# Reshaping a nanobody against a fungal DRBM domain

The surface this nanobody covered joined a largely nonpolar strand to the ends of two helices and a polar tail. It belonged to a DRBM domain-containing protein from the Psathyrellaceae.

Target: MPEIPVTALHNYMQNRGMLHLLSYADIPSGPCDQQVWTIQCKINGAVMGVGTGRDKQQARRLAAQQALQVIRSESH

Starting nanobody: EVQLVESGGGLVQAGGSLRLSCAASGRTSSISSFGWFRQAPGKERTFVARIIRDSGNTYYADSVKGRFTISRDNAKNTVYLQMNSLKPEDTAIYYCAAFVERPSGILHLYWGQGTQVTVSS

The predicted pose of the binder on its target:
């Protein structure tokens, strides 16, 4: 990954005074020994990124990456 | 101070198509991009597609890539969502959104009232 999406989204929102609108929901599914994580990245009450996978932190990075694509107005 | 009005929703069979429209009014010059979100029963309002007003660059949720196309007409301040190959899981209230970036960099999201899309199997 060329950048760390969770950090990049955090900094983007912080620099705009909007960090208070950013949250993540961690949704487990499946059997305990085969648990799959769905991570929802929410901004201003709406889900803007979703990551799915067995690695919770990777799912969070995918969710943040998608949310960045939704919220950035132009090239950074 | 941006108002958004969606239209074009309805009932359609699986595999069918619908075209949604969203007309923006008010302080429309401040809109930097348009988006479509959807909310299925019992679920959170979730991103579907976004188009950058000036560049025309588009972004899609993975679940709709290849089936949905967002477009805009800047002269009419209108954004469209062409939805093809519809599936029952696409059933939701579809909301138009306007992204307004103020000079300070603070982002404001404006929402329409929504239009119902129901896909029957």
């Amino acid at each position: 990954m060329p950048e760390i999406p969770v950090t990049a989204l955090h900094n983007y929102m912080q620099n705009r005074g909007m960090l208070h609108l950013l949250s993540y929901a961690d949704i487990p599914s499946g059997p305990c020994d085969q648990q799959v994580w769905t991570i929802q990245c929410k901004i201003n009450g709406a889900v803007m990124g979703v990551g799915t996978g067995r690695d919770k932190q990777q799912a969070r990075r995918l969710a943040a990456q998608q949310a960045l694509q939704v919220i950035r107005s132009e090239s950074h | 101070e941006v108002q958004l009005v969606e239209s074009g929703g309805g009932l359609v069979q699986a595999g069918g198509s619908l075209r949604l429209s969203c007309a923006a009014s008010g302080r429309t010059s401040s809109i930097s991009s348009f988006g479509w979100f959807r909310q299925a029963p019992g679920k959170e309002r979730t991103f579907v597609a976004r188009i950058i007003r000036d560049s025309g660059n588009t972004y899609y949720a993975d679940s709709v890539k290849g089936r949905f196309t967002i477009s805009r007409d800047n002269a009419k301040n209108t954004v469209y969502l062409q939805m093809n190959s519809l599936k029952p899981e696409d059933t939701a209230i579809y909301y138009c959104a306007a992204f307004v970036e103020r000079p300070s960099g603070i982002l404001h999201l404006y929402w329409g009232q929504g239009t119902q899309v129901t896909v029957s199997s």

All structures and binding effects here were predicted from computer models, not measured. Numbering runs sequentially along each chain, without an antibody scheme.

At the outset, the binder's framework residues Arg45 and Phe47 made backbone hydrogen bonds with target Val47, while CDR2 and CDR3 reached the helix ends. Each variant was built on the current lead, initially this design.

## Tyrosine 59 to tryptophan, phenylalanine 99 to leucine

Introducing this pair decreased predicted affinity. Tyr59 in CDR2 had rested on target Gln69, and Phe99 in CDR3 on target Val70. Enlarging one ring and removing the other may have spoiled the fit, but the variant could not be placed reliably.

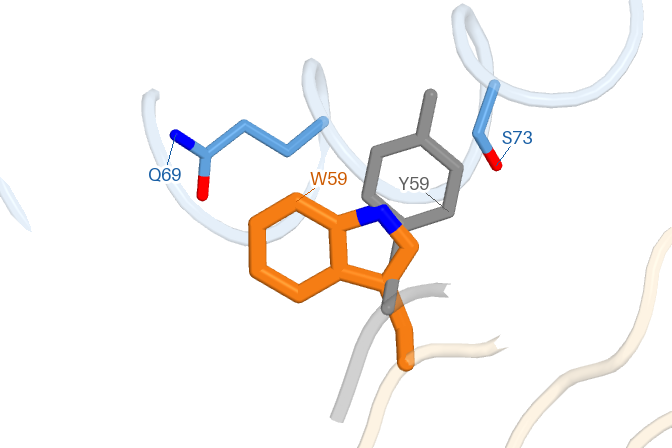
Tyrosine 59 to tryptophan near Gln69 and Ser73, with the old side chain gray, the new one orange and target residues blue. Here and below, any dashes link polar atoms that lie close in one sampled model; the text follows the consensus of the predictions, so the two can differ.

## Glutamate 101 to serine, glycine 105 to methionine

The modelled effect of these CDR3 substitutions was detrimental. Glu101 had formed a salt bridge with target Arg16 and a hydrogen bond with Ser73, while Gly105's backbone also bonded to Arg16. Serine lacks the charge and methionine restricts the backbone, though the uncertain pose left the cause open.

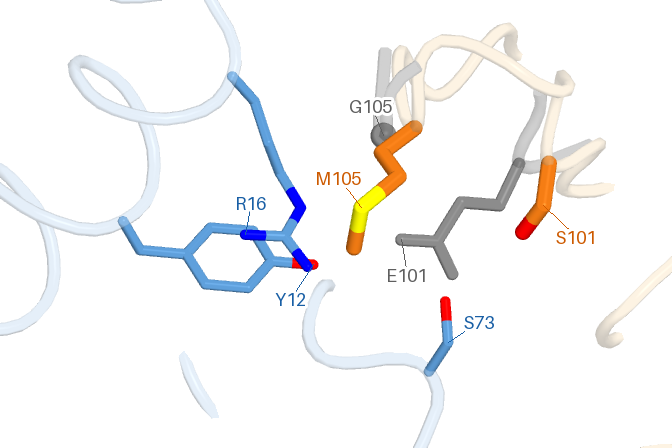
Glutamate 101 to serine and glycine 105 to methionine, overlaid on the earlier pose near target Arg16 and Ser73.

## Glutamate 101 to tryptophan, leucine 109 to arginine

This form was predicted to perform worse than the current lead. It replaced Glu101's polar contacts with a bulky ring and put a charge where Leu109, also in CDR3, had grazed target Asn44 and Met48. No dependable binding geometry emerged.

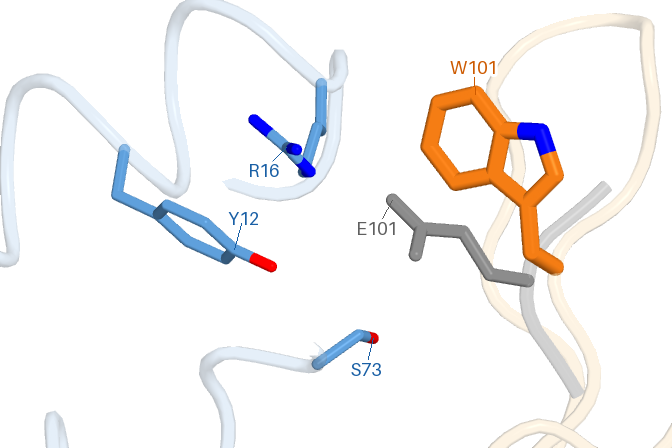
Glutamate 101 to tryptophan, overlaid on the earlier pose near target Tyr12, Arg16 and Ser73.

## Arginine 50 to lysine

After this CDR2 substitution, the binder was expected to bind much more tightly, and it became the current lead. Arg50 had hydrogen-bonded to the target backbone at Gln69, Val70 and Arg72, and packed against Val70 and Ile71. Lysine kept only the bonds to Val70 and Arg72 and the packing on Val70.

Fewer contacts hardly explain a gain. One possibility is that lysine's compact positive group better suited the exposed carbonyls at the helix end.

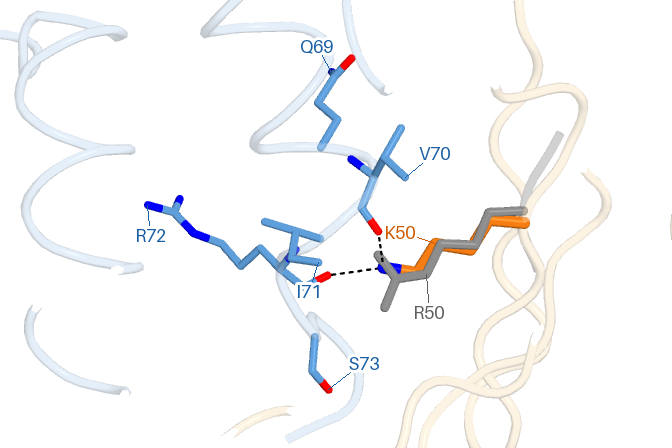
Arginine 50 to lysine beside target Gln69, Val70, Ile71 and Arg72.

## Aspartate 54 to threonine, leucine 107 to glutamate

Predicted affinity after these substitutions was reduced. In CDR2, position 54 lost only a faint touch with target His76. In CDR3, Leu107 had packed against target Met18 and Ile71, whereas glutamate hydrogen-bonded to Tyr12 instead, plausibly a poor exchange for nonpolar contact.

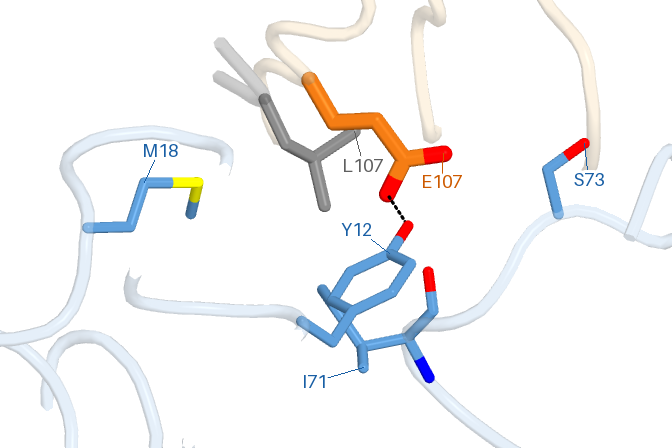
Leucine 107 to glutamate among target Tyr12, Met18 and Ile71.

## Tyrosine 59 to lysine, leucine 109 to alanine

In the predictions, this variant fell far behind the current lead and had no convincing pose. Tyr59 had by now only brushed target Glu74, as Leu109 had Asn44 and Met48. Such light contacts did not explain the large drop.

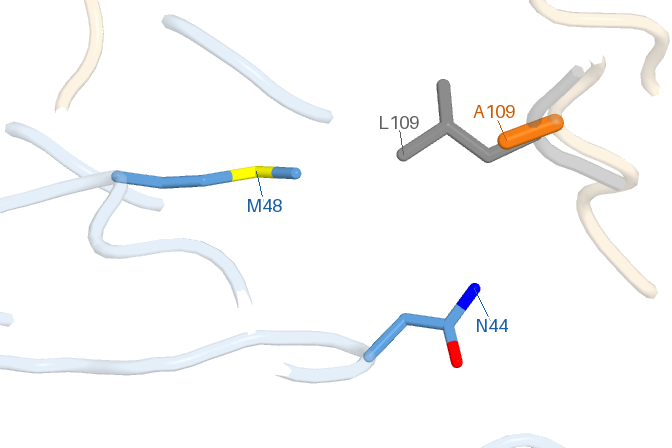
Leucine 109 to alanine, overlaid on the earlier pose near target Asn44 and Met48.

## Lysine 50 to tyrosine, isoleucine 106 to aspartate

Introducing these substitutions sharply decreased predicted affinity and left the docking uncertain. Ile106 in CDR3 had scarcely met target Arg16, so losing Lys50's charged hydrogen bonds to the helix end was the likelier cause.

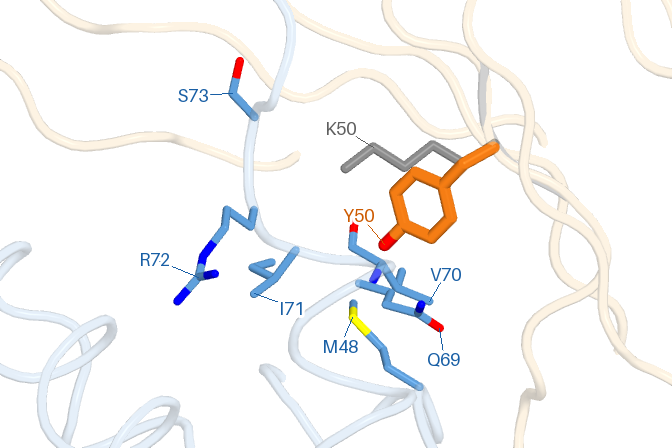
Lysine 50 to tyrosine, overlaid on the earlier pose near target Val70, Ile71 and Arg72.

## Leucine 107 to phenylalanine

The computed effect on binding was strongly detrimental. Leucine had touched both Met18 and Ile71 on the target, while phenylalanine kept only Met18. In this setting, the flat ring apparently could not bridge the two.

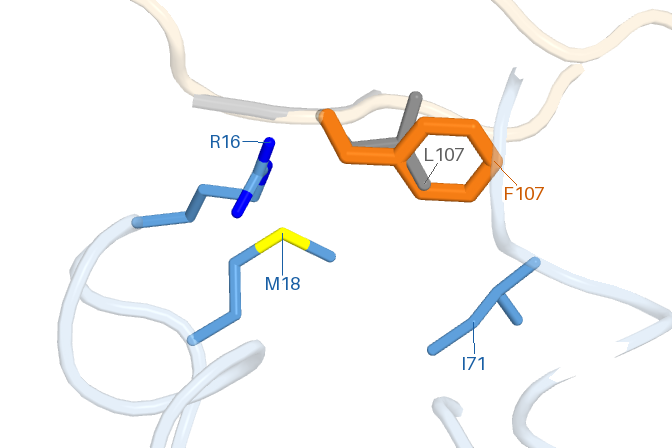
Leucine 107 to phenylalanine near target Arg16, Met18 and Ile71.

## Tyrosine 59 to isoleucine, isoleucine 106 to glutamine

This form was predicted to perform better and became the current lead. Both old residues had made only glancing contact. Ile59 now packed against target Val70, a good nonpolar match, while Gln106 lay against target Met18 and used its amide to bond to the Gly17 backbone. Either or both could have supplied the gain.

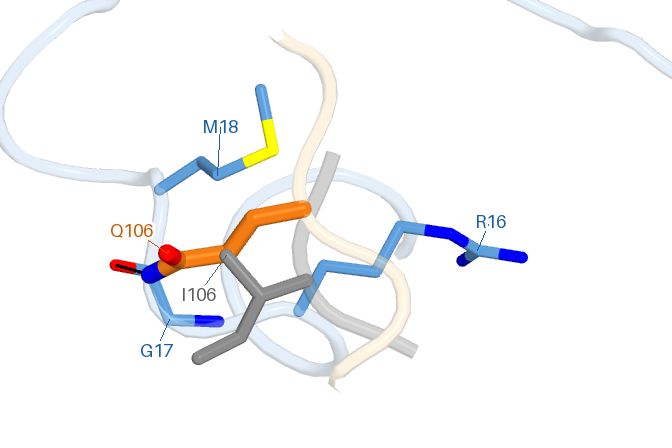
Isoleucine 106 to glutamine beside target Arg16, Gly17 and Met18.

## Leucine 107 to phenylalanine, alongside Ile59 and Gln106

With this substitution, the binder was expected to bind about as before, and leucine stayed. Phenylalanine now reached both target Met18 and Ile71, while the binder's Gln106 moved its backbone partner from Gly17 to Arg16. The ring's cost seemed to depend on whether its surroundings let it keep both contacts.

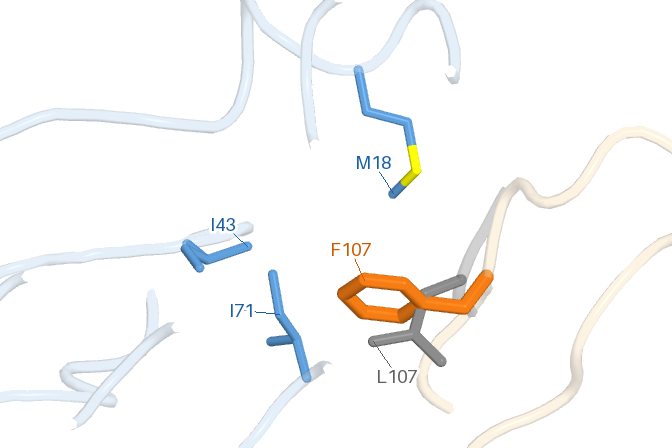
Leucine 107 to phenylalanine among target Met18, Ile43 and Ile71.

## Lysine 50 to threonine, leucine 107 to glutamate

Modelled affinity was greatly reduced, with no trustworthy pose. Threonine was probably too short to replace Lys50's bonds to the target backbone, and glutamate put a charge where leucine had met Met18 and Ile71.

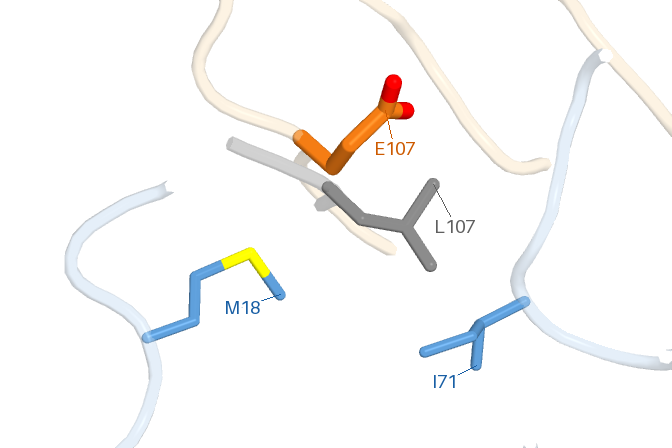
Leucine 107 to glutamate, overlaid on the earlier pose near target Met18 and Ile71.

## Lysine 50 to glutamate, leucine 107 to phenylalanine

This variant ranked far below the current lead in predicted binding and could not be docked with confidence. Phenylalanine alone had been neutral on this lead, which implicated Glu50. A carboxylate cannot donate hydrogen bonds to the target's Val70 and Arg72 carbonyls and would likely repel them.

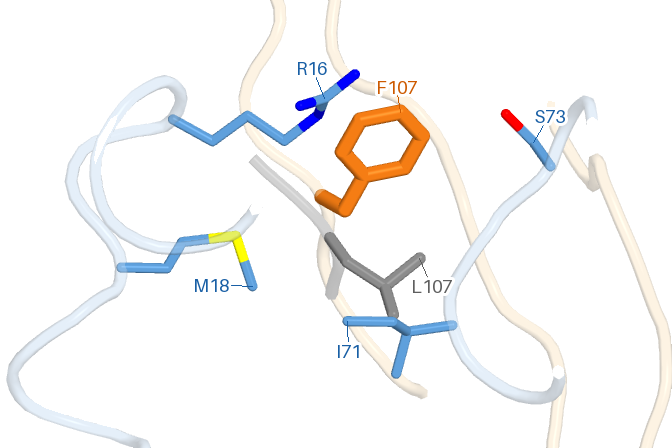
Leucine 107 to phenylalanine, overlaid on the earlier pose near target Met18 and Ile71.

## Lysine 50 to phenylalanine, isoleucine 52 to proline

Introducing these CDR2 substitutions greatly decreased predicted affinity, leaving the pose unresolved. Phenylalanine had no donor to replace Lys50's amine. Ile52 had only skimmed target Arg72 and Ser73, but proline may have distorted the binder's backbone.

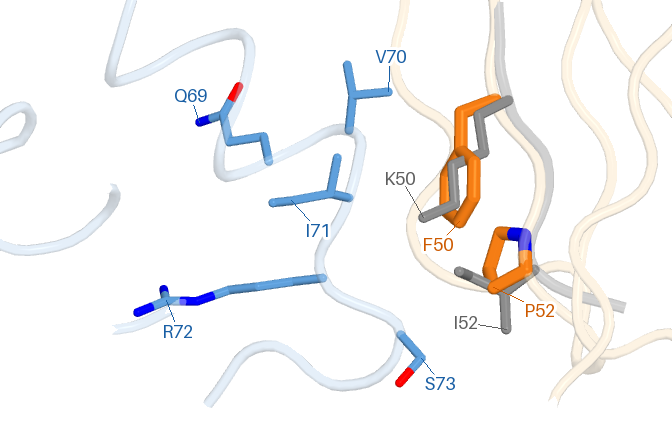
Lysine 50 to phenylalanine and isoleucine 52 to proline, overlaid on the earlier pose near target Val70, Arg72 and Ser73.

## Phenylalanine 99 to histidine, leucine 109 to tyrosine

The predicted effect was unfavorable. Position 99 traded a light touch on target Val70 for packing on Ser73, while Tyr109, like leucine, remained peripheral. The binder's Gly105 regained its bond to target Arg16, but Ile59 left Val70 and Gln106 lost its bond to Gly17. Those indirect losses may have outweighed the gains.

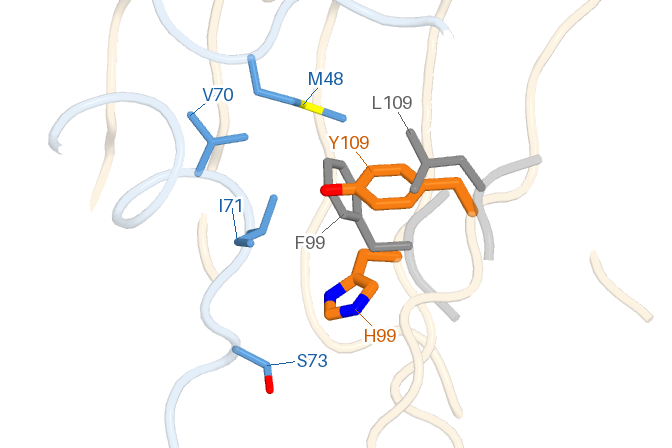
Phenylalanine 99 to histidine and leucine 109 to tyrosine near target Met48, Val70, Ile71 and Ser73.

## Phenylalanine 99 to lysine

This form also performed worse than the current lead in the models. Lysine bonded to target Ser73 and the Ile71 backbone, and several other contacts appeared. However, the same Ile59 and Gln106 contacts vanished, along with binder Phe47's packing on target Met48. Despite its light contact, Phe99 may have helped position its neighbors.

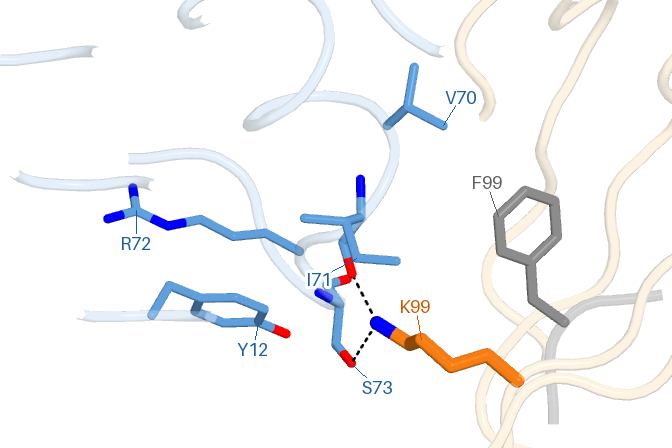
Phenylalanine 99 to lysine near target Val70, Ile71 and Ser73.

## Isoleucine 52 to threonine, glutamate 101 to histidine

After these substitutions, the binder was expected to bind more tightly, and it became the current lead. Where isoleucine had made little contact, Thr52 packed against and hydrogen-bonded to target Glu74, a natural partner for a hydroxyl. Glu101, by then bonding only to target Ser73, gave way to a histidine that packed on Ser73 and bonded to the Ile71 backbone.

The binder's Gln106 also switched from target Gly17 to Arg16, and Glu44 packed against target Lys42. Neither substitution was tested alone.

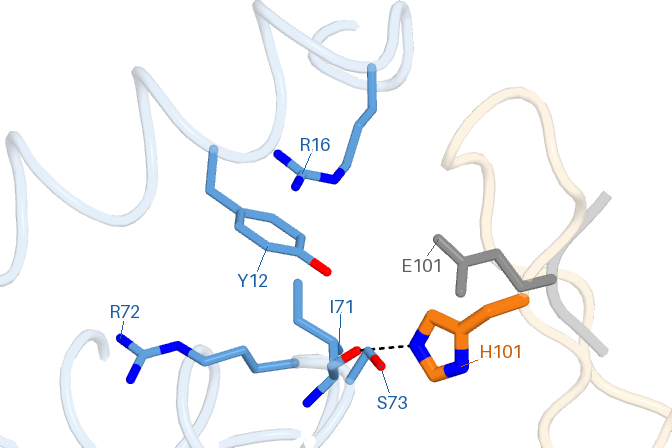
Glutamate 101 to histidine near target Ile71, Arg72 and Ser73.

## Glutamine 106 to lysine

Predicted affinity was essentially unchanged, and glutamine stayed. Lysine kept the packing on target Met18 but lost the bond to the Arg16 backbone, suggesting that this bond was dispensable.

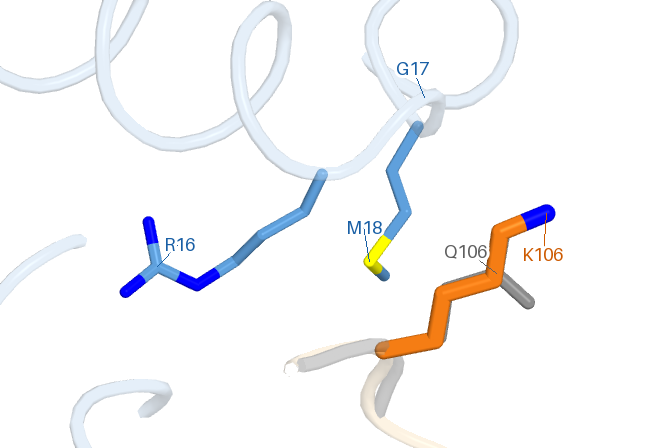
Glutamine 106 to lysine beside target Arg16, Gly17 and Met18.

## Asparagine 57 to glutamine, isoleucine 59 to valine

This CDR2 variant roughly matched the current lead in predicted binding and was not kept. Position 57 shifted its hydrogen bond from target Glu74 to the Ser75 backbone. The shorter Val59 kept target Gln69 but lost Val70, while Lys50 gained a bond to the Gln69 backbone, perhaps compensating.

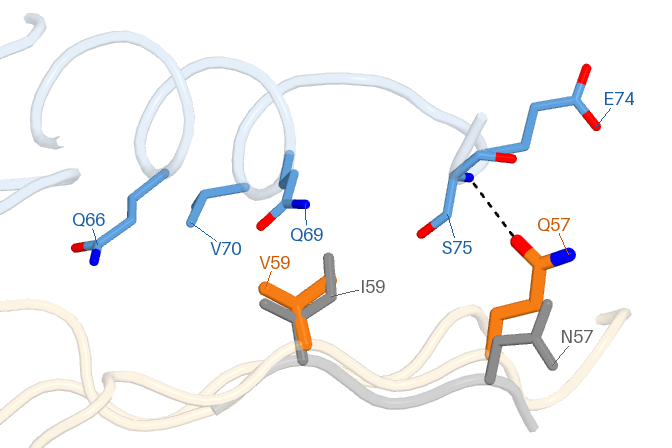
Asparagine 57 to glutamine and isoleucine 59 to valine near target Gln69, Val70, Glu74 and Ser75.

## The resulting design and the target's preferences

The best design carried Lys50, Thr52, Ile59, His101 and Gln106. It had a confidently modelled interface and was predicted to bind far better than the starting nanobody.

Final nanobody: EVQLVESGGGLVQAGGSLRLSCAASGRTSSISSFGWFRQAPGKERTFVAKITRDSGNTIYADSVKGRFTISRDNAKNTVYLQMNSLKPEDTAIYYCAAFVHRPSGQLHLYWGQGTQVTVSS

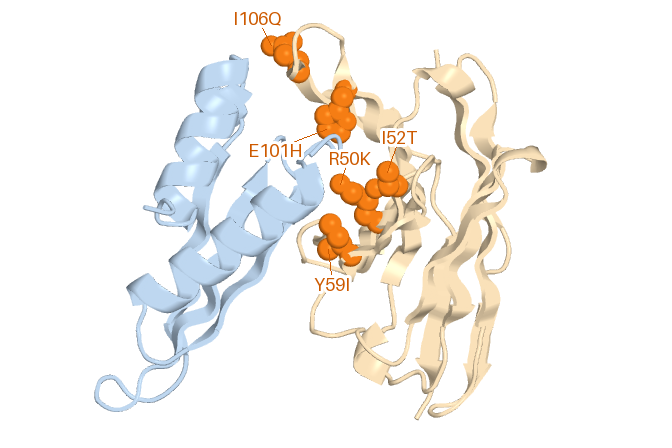
The final complex, with the target pale blue, the binder pale orange and side chains that differ from the start as orange spheres.

The predictions favored lysine at binder position 50, donating hydrogen bonds to the target backbone at Val70 and Arg72. Around it, they favored nonpolar contacts: Ile59 and Phe99 on target Val70, and Leu107 across Met18 and Ile71. Polar groups suited the tail, with binder Thr52, Ser55 and Asn57 on Glu74 and His101 beside Ser73. Position 106 accepted glutamine or lysine against target Met18. Framework residues 37, 44 to 47 and 111, never varied, covered the target strand around Val47.

The models argued against aromatic, acidic or short residues at 50, glutamate at 107 and polar replacements at 99, though most of that evidence came from paired substitutions. Phenylalanine at 107 was at best neutral, and extra hydrogen bonds did not appear to pay when nonpolar packing was lost with them.